# Side-chain replacements in a nanobody against a TraR/DksA zinc finger protein

The target was a TraR/DksA C4-type zinc finger protein from Gammaproteobacteria.

Target sequence: MPFQEYKRRLIQRKMELERQQVSLQQDLSKEHSHDFAEQAQERENDDVLTSLKHHAEAELAEINQALLRMEQGVYAQCTRCGAKINPARLEALPATAFCVNCSH

Starting nanobody (VHH), numbered sequentially along the chain: QLQLVESGGGLVQAGGSMRLSCAASGSISGFSMGWHRQAPGKQRELVAAIFFDFPGYDDSVKGRFTISRDNTKNTVYLQMNSLKVEDTAVYYCARSELFSPGKEYWGQGTQVTVSS

Here is the predicted structure of the unmutated complex.
């Protein structure tokens, strides 16, 4: 089962991110205080939450693509040049789609 | 328009078992499918998800719940064993888009009530 551990790690990370997305969406939907000073802090907090949500969406998409490549039998193949992705690189970055030469 | 319909909820004694079903009006193949739950006064939480045949679970249900899918029937299942009063909630089925994971389709929910 050569990639079973990487798959487990990707699924675990996916679950963490999906859980985070649900929590962030609910926090962003909460009503704000009528106090002007509190509204300013709540808006600053909302900007941070929105940034975290966008970052999580990007990582989820990368993970989904890696899991798809596993299903298709091409997980260790660089999507840019077709070369084998070094196993040490996959150990460190299980969601990467690129060999070290194409990763830029 | 994709529709998700949950069924199988109801009343069950603590320690008992229950199986939820989620029937989709369209394909679920190649999508992430998940079960979420929301107890009264609490935030909705992800309970289990499955991508292809790769399941994942929240720690609170690991070892007790099993998610599975039948792509030929466009149906997702949640087998819930060793139920606890804390599992009482409305359970929702969701389908997440592969490349737009912030866009989801939701069912209407099915009530699960675990009595002591």
């Amino acid at each position: 089962m050569p990639f079973q551990e990487y798959k487990r790690r990707l699924i675990q990370r996916k679950m963490e991110l999906e859980r985070q997305q649900v929590s962030l969406q609910q926090d962003l939907s909460k009503e704000h205080s009528h106090d002007f000073a509190e509204q300013a802090q709540e808006r600053e907090n909302d900007d941070v939450l929105t940034s975290l949500k966008h970052h999580a969406e990007a990582e989820l998409a990368e993970i989904n693509q890696a899991l798809l490549r596993m299903e298709q039998g091409v997980y260790a193949q660089c999507t840019r040049c077709g070369a084998k992705i070094n196993p040490a690189r996959l150990e460190a970055l299980p969601a990467t789609a690129f060999c070290v030469n194409c990763s830029h | 328009q994709l529709q998700l319909v949950e069924s199988g909820g109801g009343l069950v004694q603590a320690g008992g078992s229950m199986r939820l079903s989620c029937a989709a009006s369209g394909s679920i193949s190649g999508f992430s499918m998940g079960w979420h739950r929301q107890a009264p006064g609490k935030q909705r939480e992800l309970v289990a998800a499955i991508f292809f045949d790769f399941p994942g679970y929240d720690d609170s249900v690991k070892g007790r719940f099993t998610i599975s899918r039948d792509n030929t029937k466009n149906t997702v299942y949640l087998q819930m064993n060793s139920l606890k009063v804390e599992d009482t909630a409305v359970y929702y089925c969701a389908r997440s888009e592969l490349f737009s994971p912030g866009k989801e389709y939701w069912g209407q929910g099915t009530q699960v009530t675990v009595s002591s």

All structures and binding effects described here were predicted by computation, not measured in a laboratory.

## F52H

Given F52H, the binder was predicted to bind far worse than the starting sequence, which served as the working design. In CDR2, F52 had rested against target L68 and E71, whereas the histidine variant could not be placed reliably. The smaller, more polar ring probably covered the leucine less well.

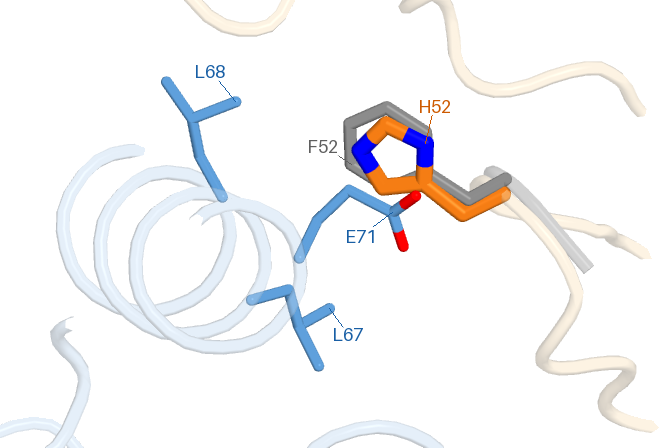
F52H is overlaid on the earlier pose near target L67, L68 and E71, with the old side chain gray, the new one orange and target residues blue. Dashes in these pictures mark polar contacts in a single prediction; the text goes by what most predictions agree on, which may be fewer bonds.

## P101G

P101G was likely a large setback. The CDR3 proline had packed against target E57, L60 and A61, and with glycine the binding mode became uncertain. Glycine removes the ring and frees the backbone, so both contact surface and loop shape may have suffered.

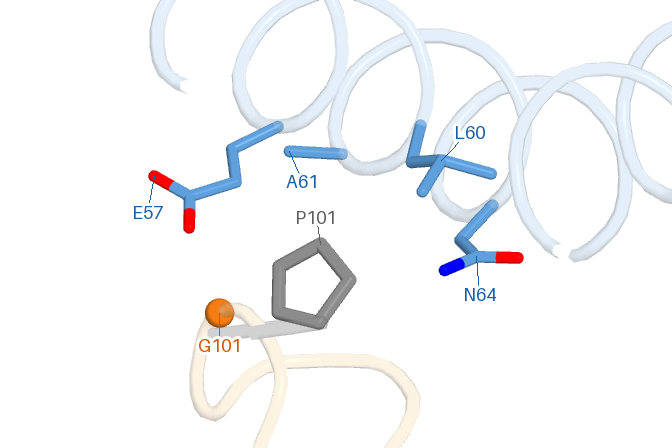
P101G is shown with target E57, L60, A61 and N64.

## G56V

For the G56V variant, binding probably deteriorated sharply. G56 in CDR2 had only grazed target I11 and M15, and no dependable complex emerged with valine. Light contact need not mean spare room: the glycine may have allowed a close approach or a backbone conformation that valine could not.

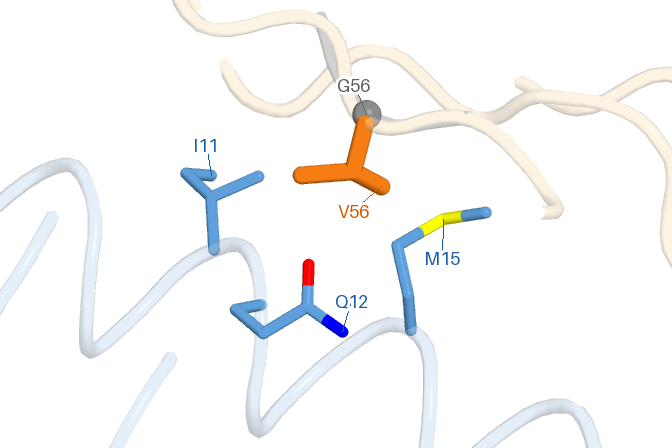
G56V is laid onto the earlier pose beside target I11, Q12 and M15.

## F52R

The F52R variant was predicted to bind much less strongly than the working design. No well-defined arrangement replaced the packing of binder F52 on target L68 and E71. Although arginine could in principle pair with the glutamate, this result and F52H together suggested that a nonpolar ring mattered more.

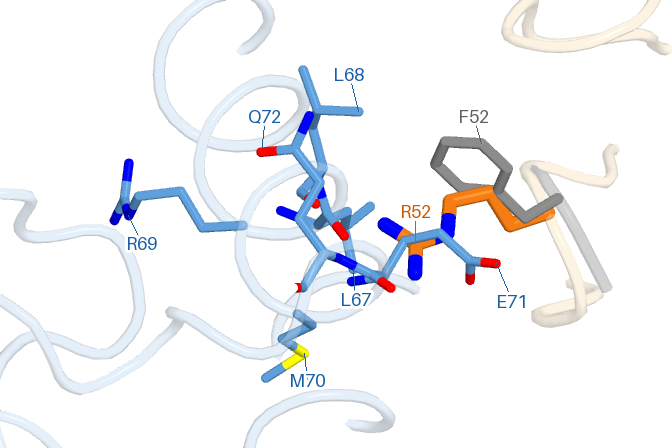
F52R is laid onto the earlier pose along target residues L67 to Q72.

## Y57V

Against the working design, the Y57V variant roughly tied on predicted affinity. Tyrosine and valine at this CDR2 position each made only glancing contact with target M15, so the aromatic ring apparently contributed little. The replacement was not carried forward.

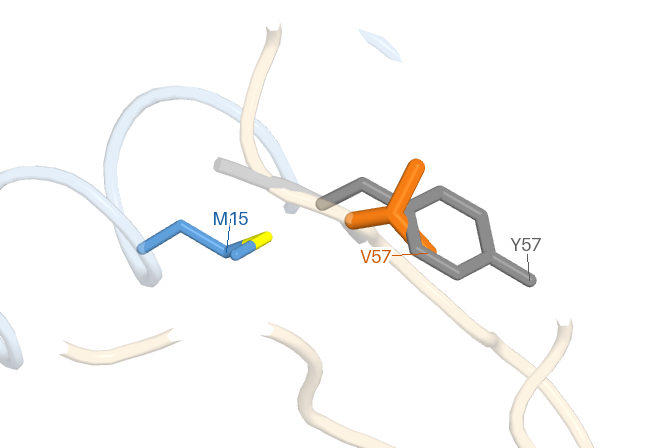
Y57V is shown with target M15.

## F51H

With F51H, the binder was expected to bind far worse. F51 in CDR2 had lain against target K14, N64 and L67, a patch with both polar and nonpolar groups. Histidine offered hydrogen-bonding atoms, but the variant had no reliable pose, perhaps because the rigid ring held them in unsuitable positions.

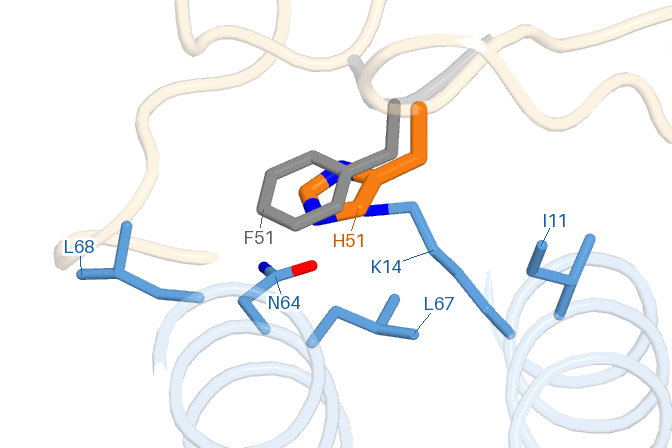
F51H is shown among target I11, K14, N64, L67 and L68.

## A49R

A49R was likely a major setback. The small CDR2 alanine had just brushed target M15 and E18, and the arginine variant lacked a trustworthy placement. Crowding by the long side chain plausibly outweighed any attraction to target E18.

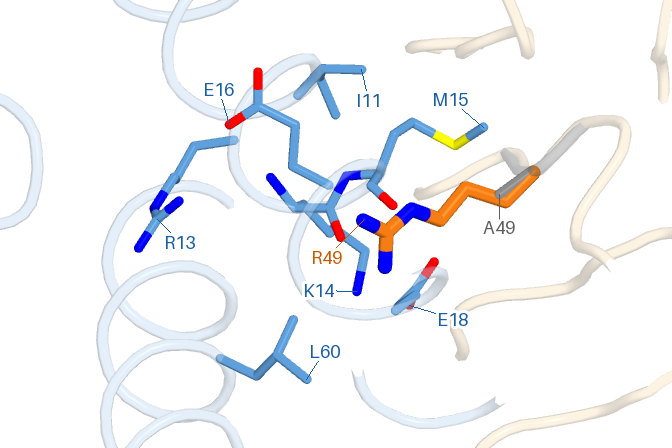
A49R is overlaid on the earlier pose, with target residues including K14, M15 and E18.

## F99P

For the F99P variant, binding probably weakened greatly. F99 in CDR3 had packed against target Q65, while the contacts of the proline variant could not be established. Proline both removes the broad aromatic face and restricts the backbone, and either change could have been responsible.

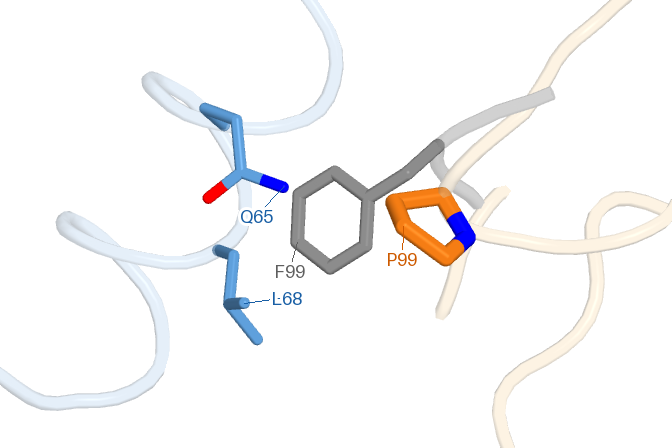
F99P is shown with target Q65 and L68.

## G56W

Modelled binding was much weaker for the G56W variant than for the working design. The largest side chain replaced a glycine that had lightly touched target I11 and M15, and the complex became poorly defined. As with valine, a lack of room was a reasonable explanation.

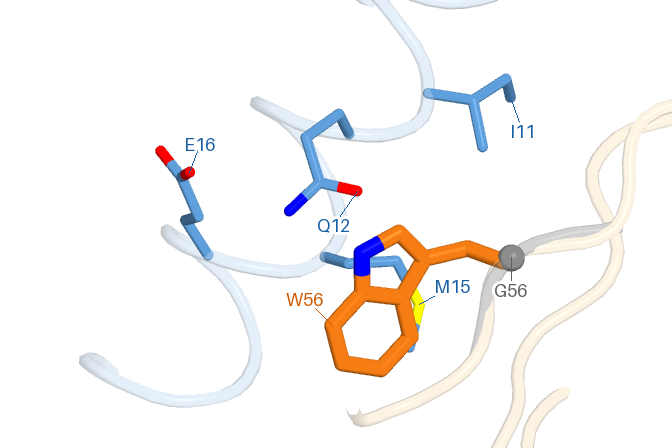
G56W is laid onto the earlier pose near target I11, Q12, M15 and E16.

## L98Y

Against the working design, the L98Y variant lost on predicted affinity, plainly though less heavily than the earlier losses. L98 in CDR3 had packed against target N64 and hydrogen-bonded to it through the backbone. Tyrosine retains the same backbone groups, but its bulk may have disturbed the fit; the variant's pose was too uncertain to tell.

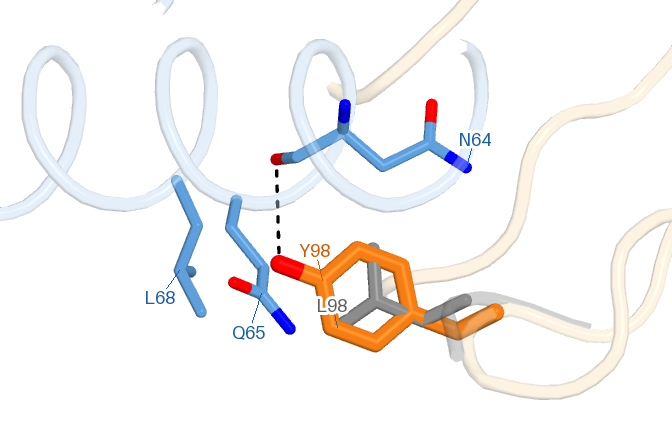
L98Y is shown with target N64, Q65 and L68.

## F54V

Given F54V, the binder was predicted to bind far worse. The CDR2 phenylalanine had spanned target K7, I11 and L67, joining two helical stretches distant in sequence. Valine yielded no convincing complex, and although it is also hydrophobic, it was probably too short to bridge them.

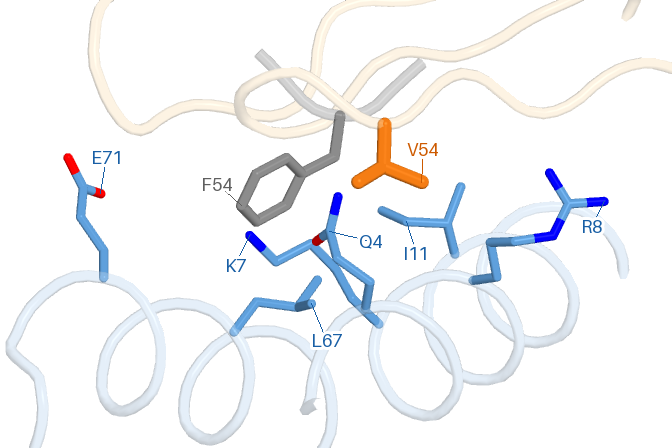
F54V is shown with target residues including K7, I11 and L67.

## F51L

F51L was likely a large step backward. Where binder F51 had contacted target K14, N64 and L67, leucine left the binding geometry unresolved. Keeping the position hydrophobic was evidently not enough.

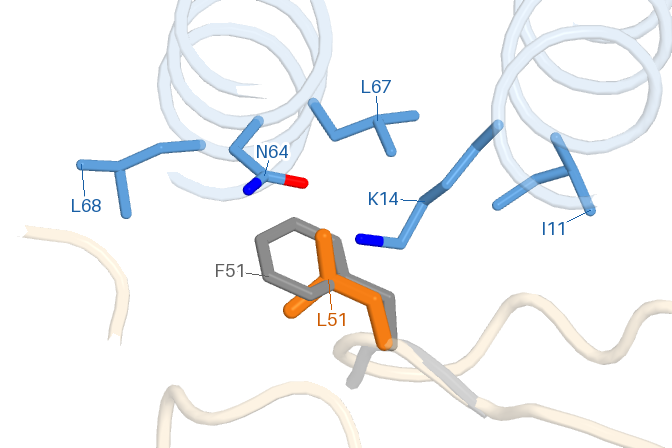
F51L is overlaid on the earlier pose among target I11, K14, N64, L67 and L68.

## F51M

For the F51M variant, binding probably deteriorated severely. Methionine is flexible and can often adapt to a space left by phenylalanine, yet it gave no reliable counterpart to the packing on target K14, N64 and L67. Like leucine, it may have given up the ring's fit without supplying a useful polar interaction.

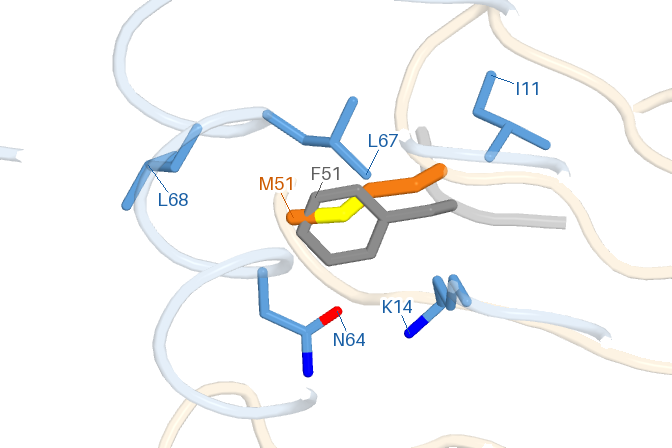
F51M is shown among target I11, K14, N64, L67 and L68.

## P101A

The P101A variant was computed to bind much less strongly than the working design. Alanine kept a methyl group where proline had met target E57, L60 and A61, but the pose was again doubtful. Together with P101G, this pointed to a need for the proline ring, whether for its surface or its hold on CDR3.

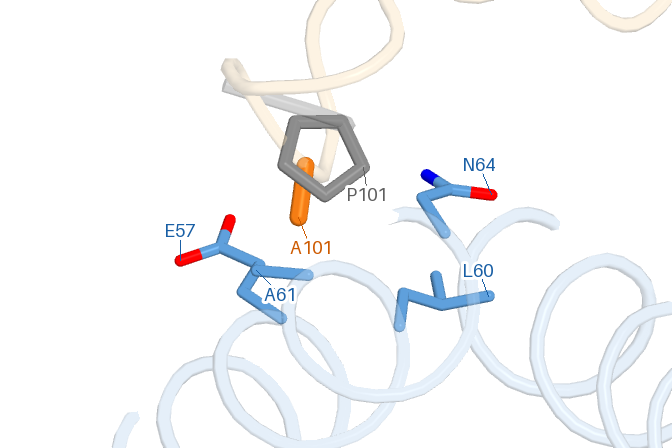
P101A is shown with target E57, L60, A61 and N64.

## G56I

Against the working design, the G56I variant lost heavily on predicted affinity. Isoleucine was chemically suited to target I11 and M15, which the glycine had skimmed, but no credible placement resulted. Valine, tryptophan and isoleucine had all fared alike, suggesting a limit set by space or backbone geometry. The working design was still the starting sequence.

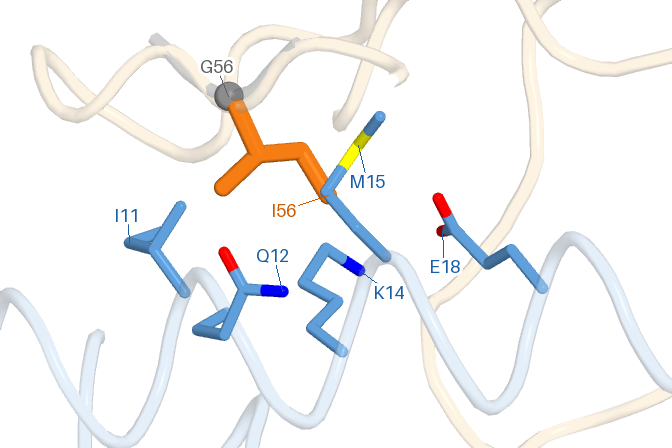
G56I is laid onto the earlier pose near target I11, Q12, K14, M15 and E18.

## F51T

With F51T, the binder was predicted to bind far better. Phenylalanine had packed against target K14, N64 and L67; threonine kept the L67 contact and formed a hydrogen bond to K14. Its hydroxyl and methyl groups appeared to match this mixed patch, a compact pairing that histidine, leucine and methionine could not offer.

Contacts also shifted elsewhere. Binder Q43 gained a hydrogen bond to target S23, binder L46 gained packing on target R19, and binder F52 traded target E71 for L67. Binder S32 lost its hydrogen bond to target E18, while binder D53 no longer sat close to the like-charged target E71. Relief of that repulsion may have contributed to the gain. F51T was carried forward into the working design.

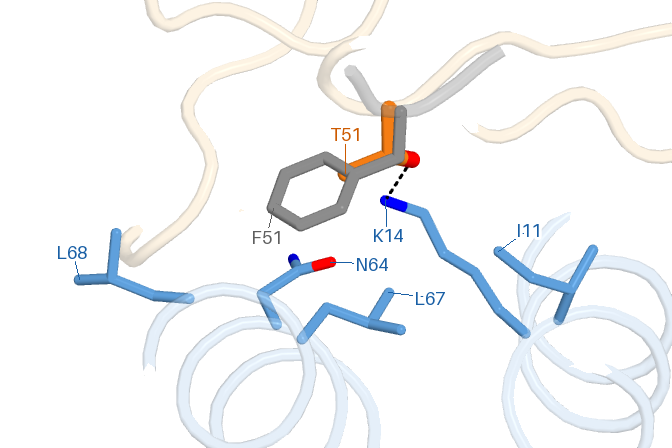
F51T is shown among target I11, K14, N64, L67 and L68.

## K103Y

K103Y was likely an improvement on the working design carrying F51T. The CDR3 lysine had made no persistent target contact, whereas tyrosine both packed against target E18 and hydrogen-bonded to it. A rigid ring tipped with a hydroxyl probably engaged the glutamate more steadily than the flexible lysine, despite the latter's complementary charge.

Binder T51 also gained packing on target K14, binder F52 regained target E71, and binder S100 formed a hydrogen bond to target E57. Packing was lost between binder R44 and target V22, and between binder F99 and target N64. K103Y joined F51T in the working design.

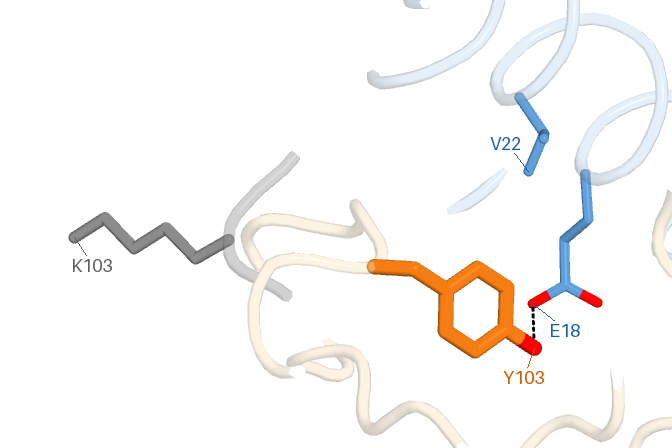
K103Y is shown with target E18 and V22, with the previous binder laid onto the new pose.

## S100G

For the S100G variant, binding probably remained about the same. The CDR3 serine had hydrogen-bonded to target E57, and glycine made no lasting contact. Binder T51 also lost its packing on target K14 and L67, and binder P101 lost a backbone hydrogen bond to target Q21. New packing of binder F99 against target A61 and N64 may have offset these losses. The working design kept S100.

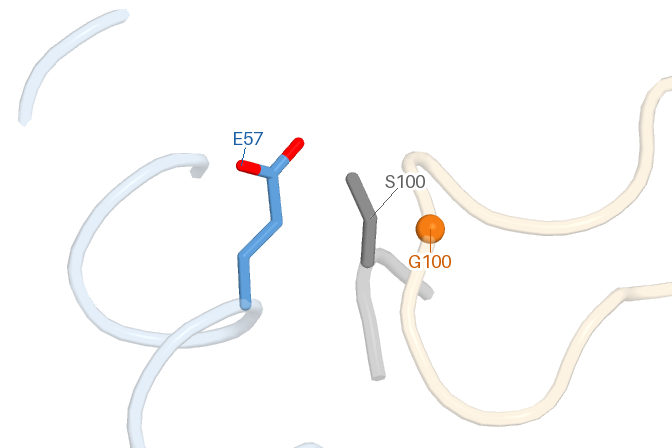
S100G is shown with target E57.

## F51T with K103Y

The best design overall carried F51T and K103Y, and its predicted binding was far better than that of the starting nanobody. Its interface was modelled with confidence.

Final sequence: QLQLVESGGGLVQAGGSMRLSCAASGSISGFSMGWHRQAPGKQRELVAAITFDFPGYDDSVKGRFTISRDNTKNTVYLQMNSLKVEDTAVYYCARSELFSPGYEYWGQGTQVTVSS

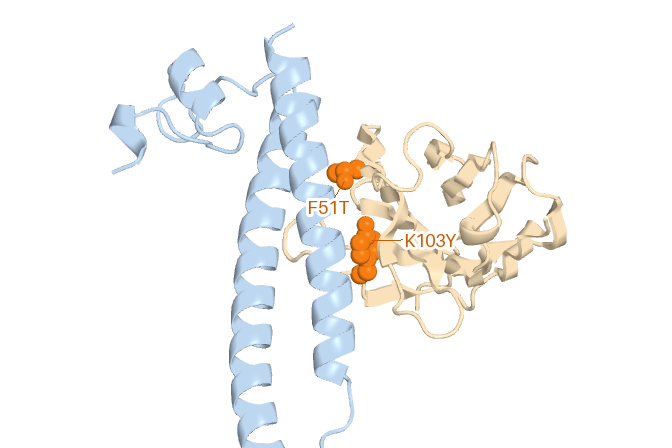
The whole final complex is shown with the target in pale blue, the binder in pale orange and the side chains of T51 and Y103 as orange spheres.

The predictions favored a binder that met the target's helical surface with closely fitted rings and well-placed polar groups. In CDR2, they favored phenylalanine at position 52, against target L67, L68 and E71, and at position 54, against target K7, I11 and L67. Position 51 did best with a small threonine that hydrogen-bonded to target K14 while still touching L67.

In CDR3, the preferred residues were L98 against target N64, F99 against target Q65 and L68, P101 against target E57, L60 and A61, and Y103 bonded to target E18. Binder Q43, R44, E45, L46 and D58 extended the interface along the target helix from M15 to D27, with E45 and D58 forming salt bridges to target R19, and binder S32 hydrogen-bonded to target K14. These supporting positions were not varied, so their preferences remained untested.

The predictions tolerated valine at binder position 57 and glycine at 100. They argued against adding bulk at A49, G56 or L98, placing histidine or arginine at 52, using histidine, leucine or methionine at 51, and giving up the aromatic rings of F54 and F99 or the proline at 101.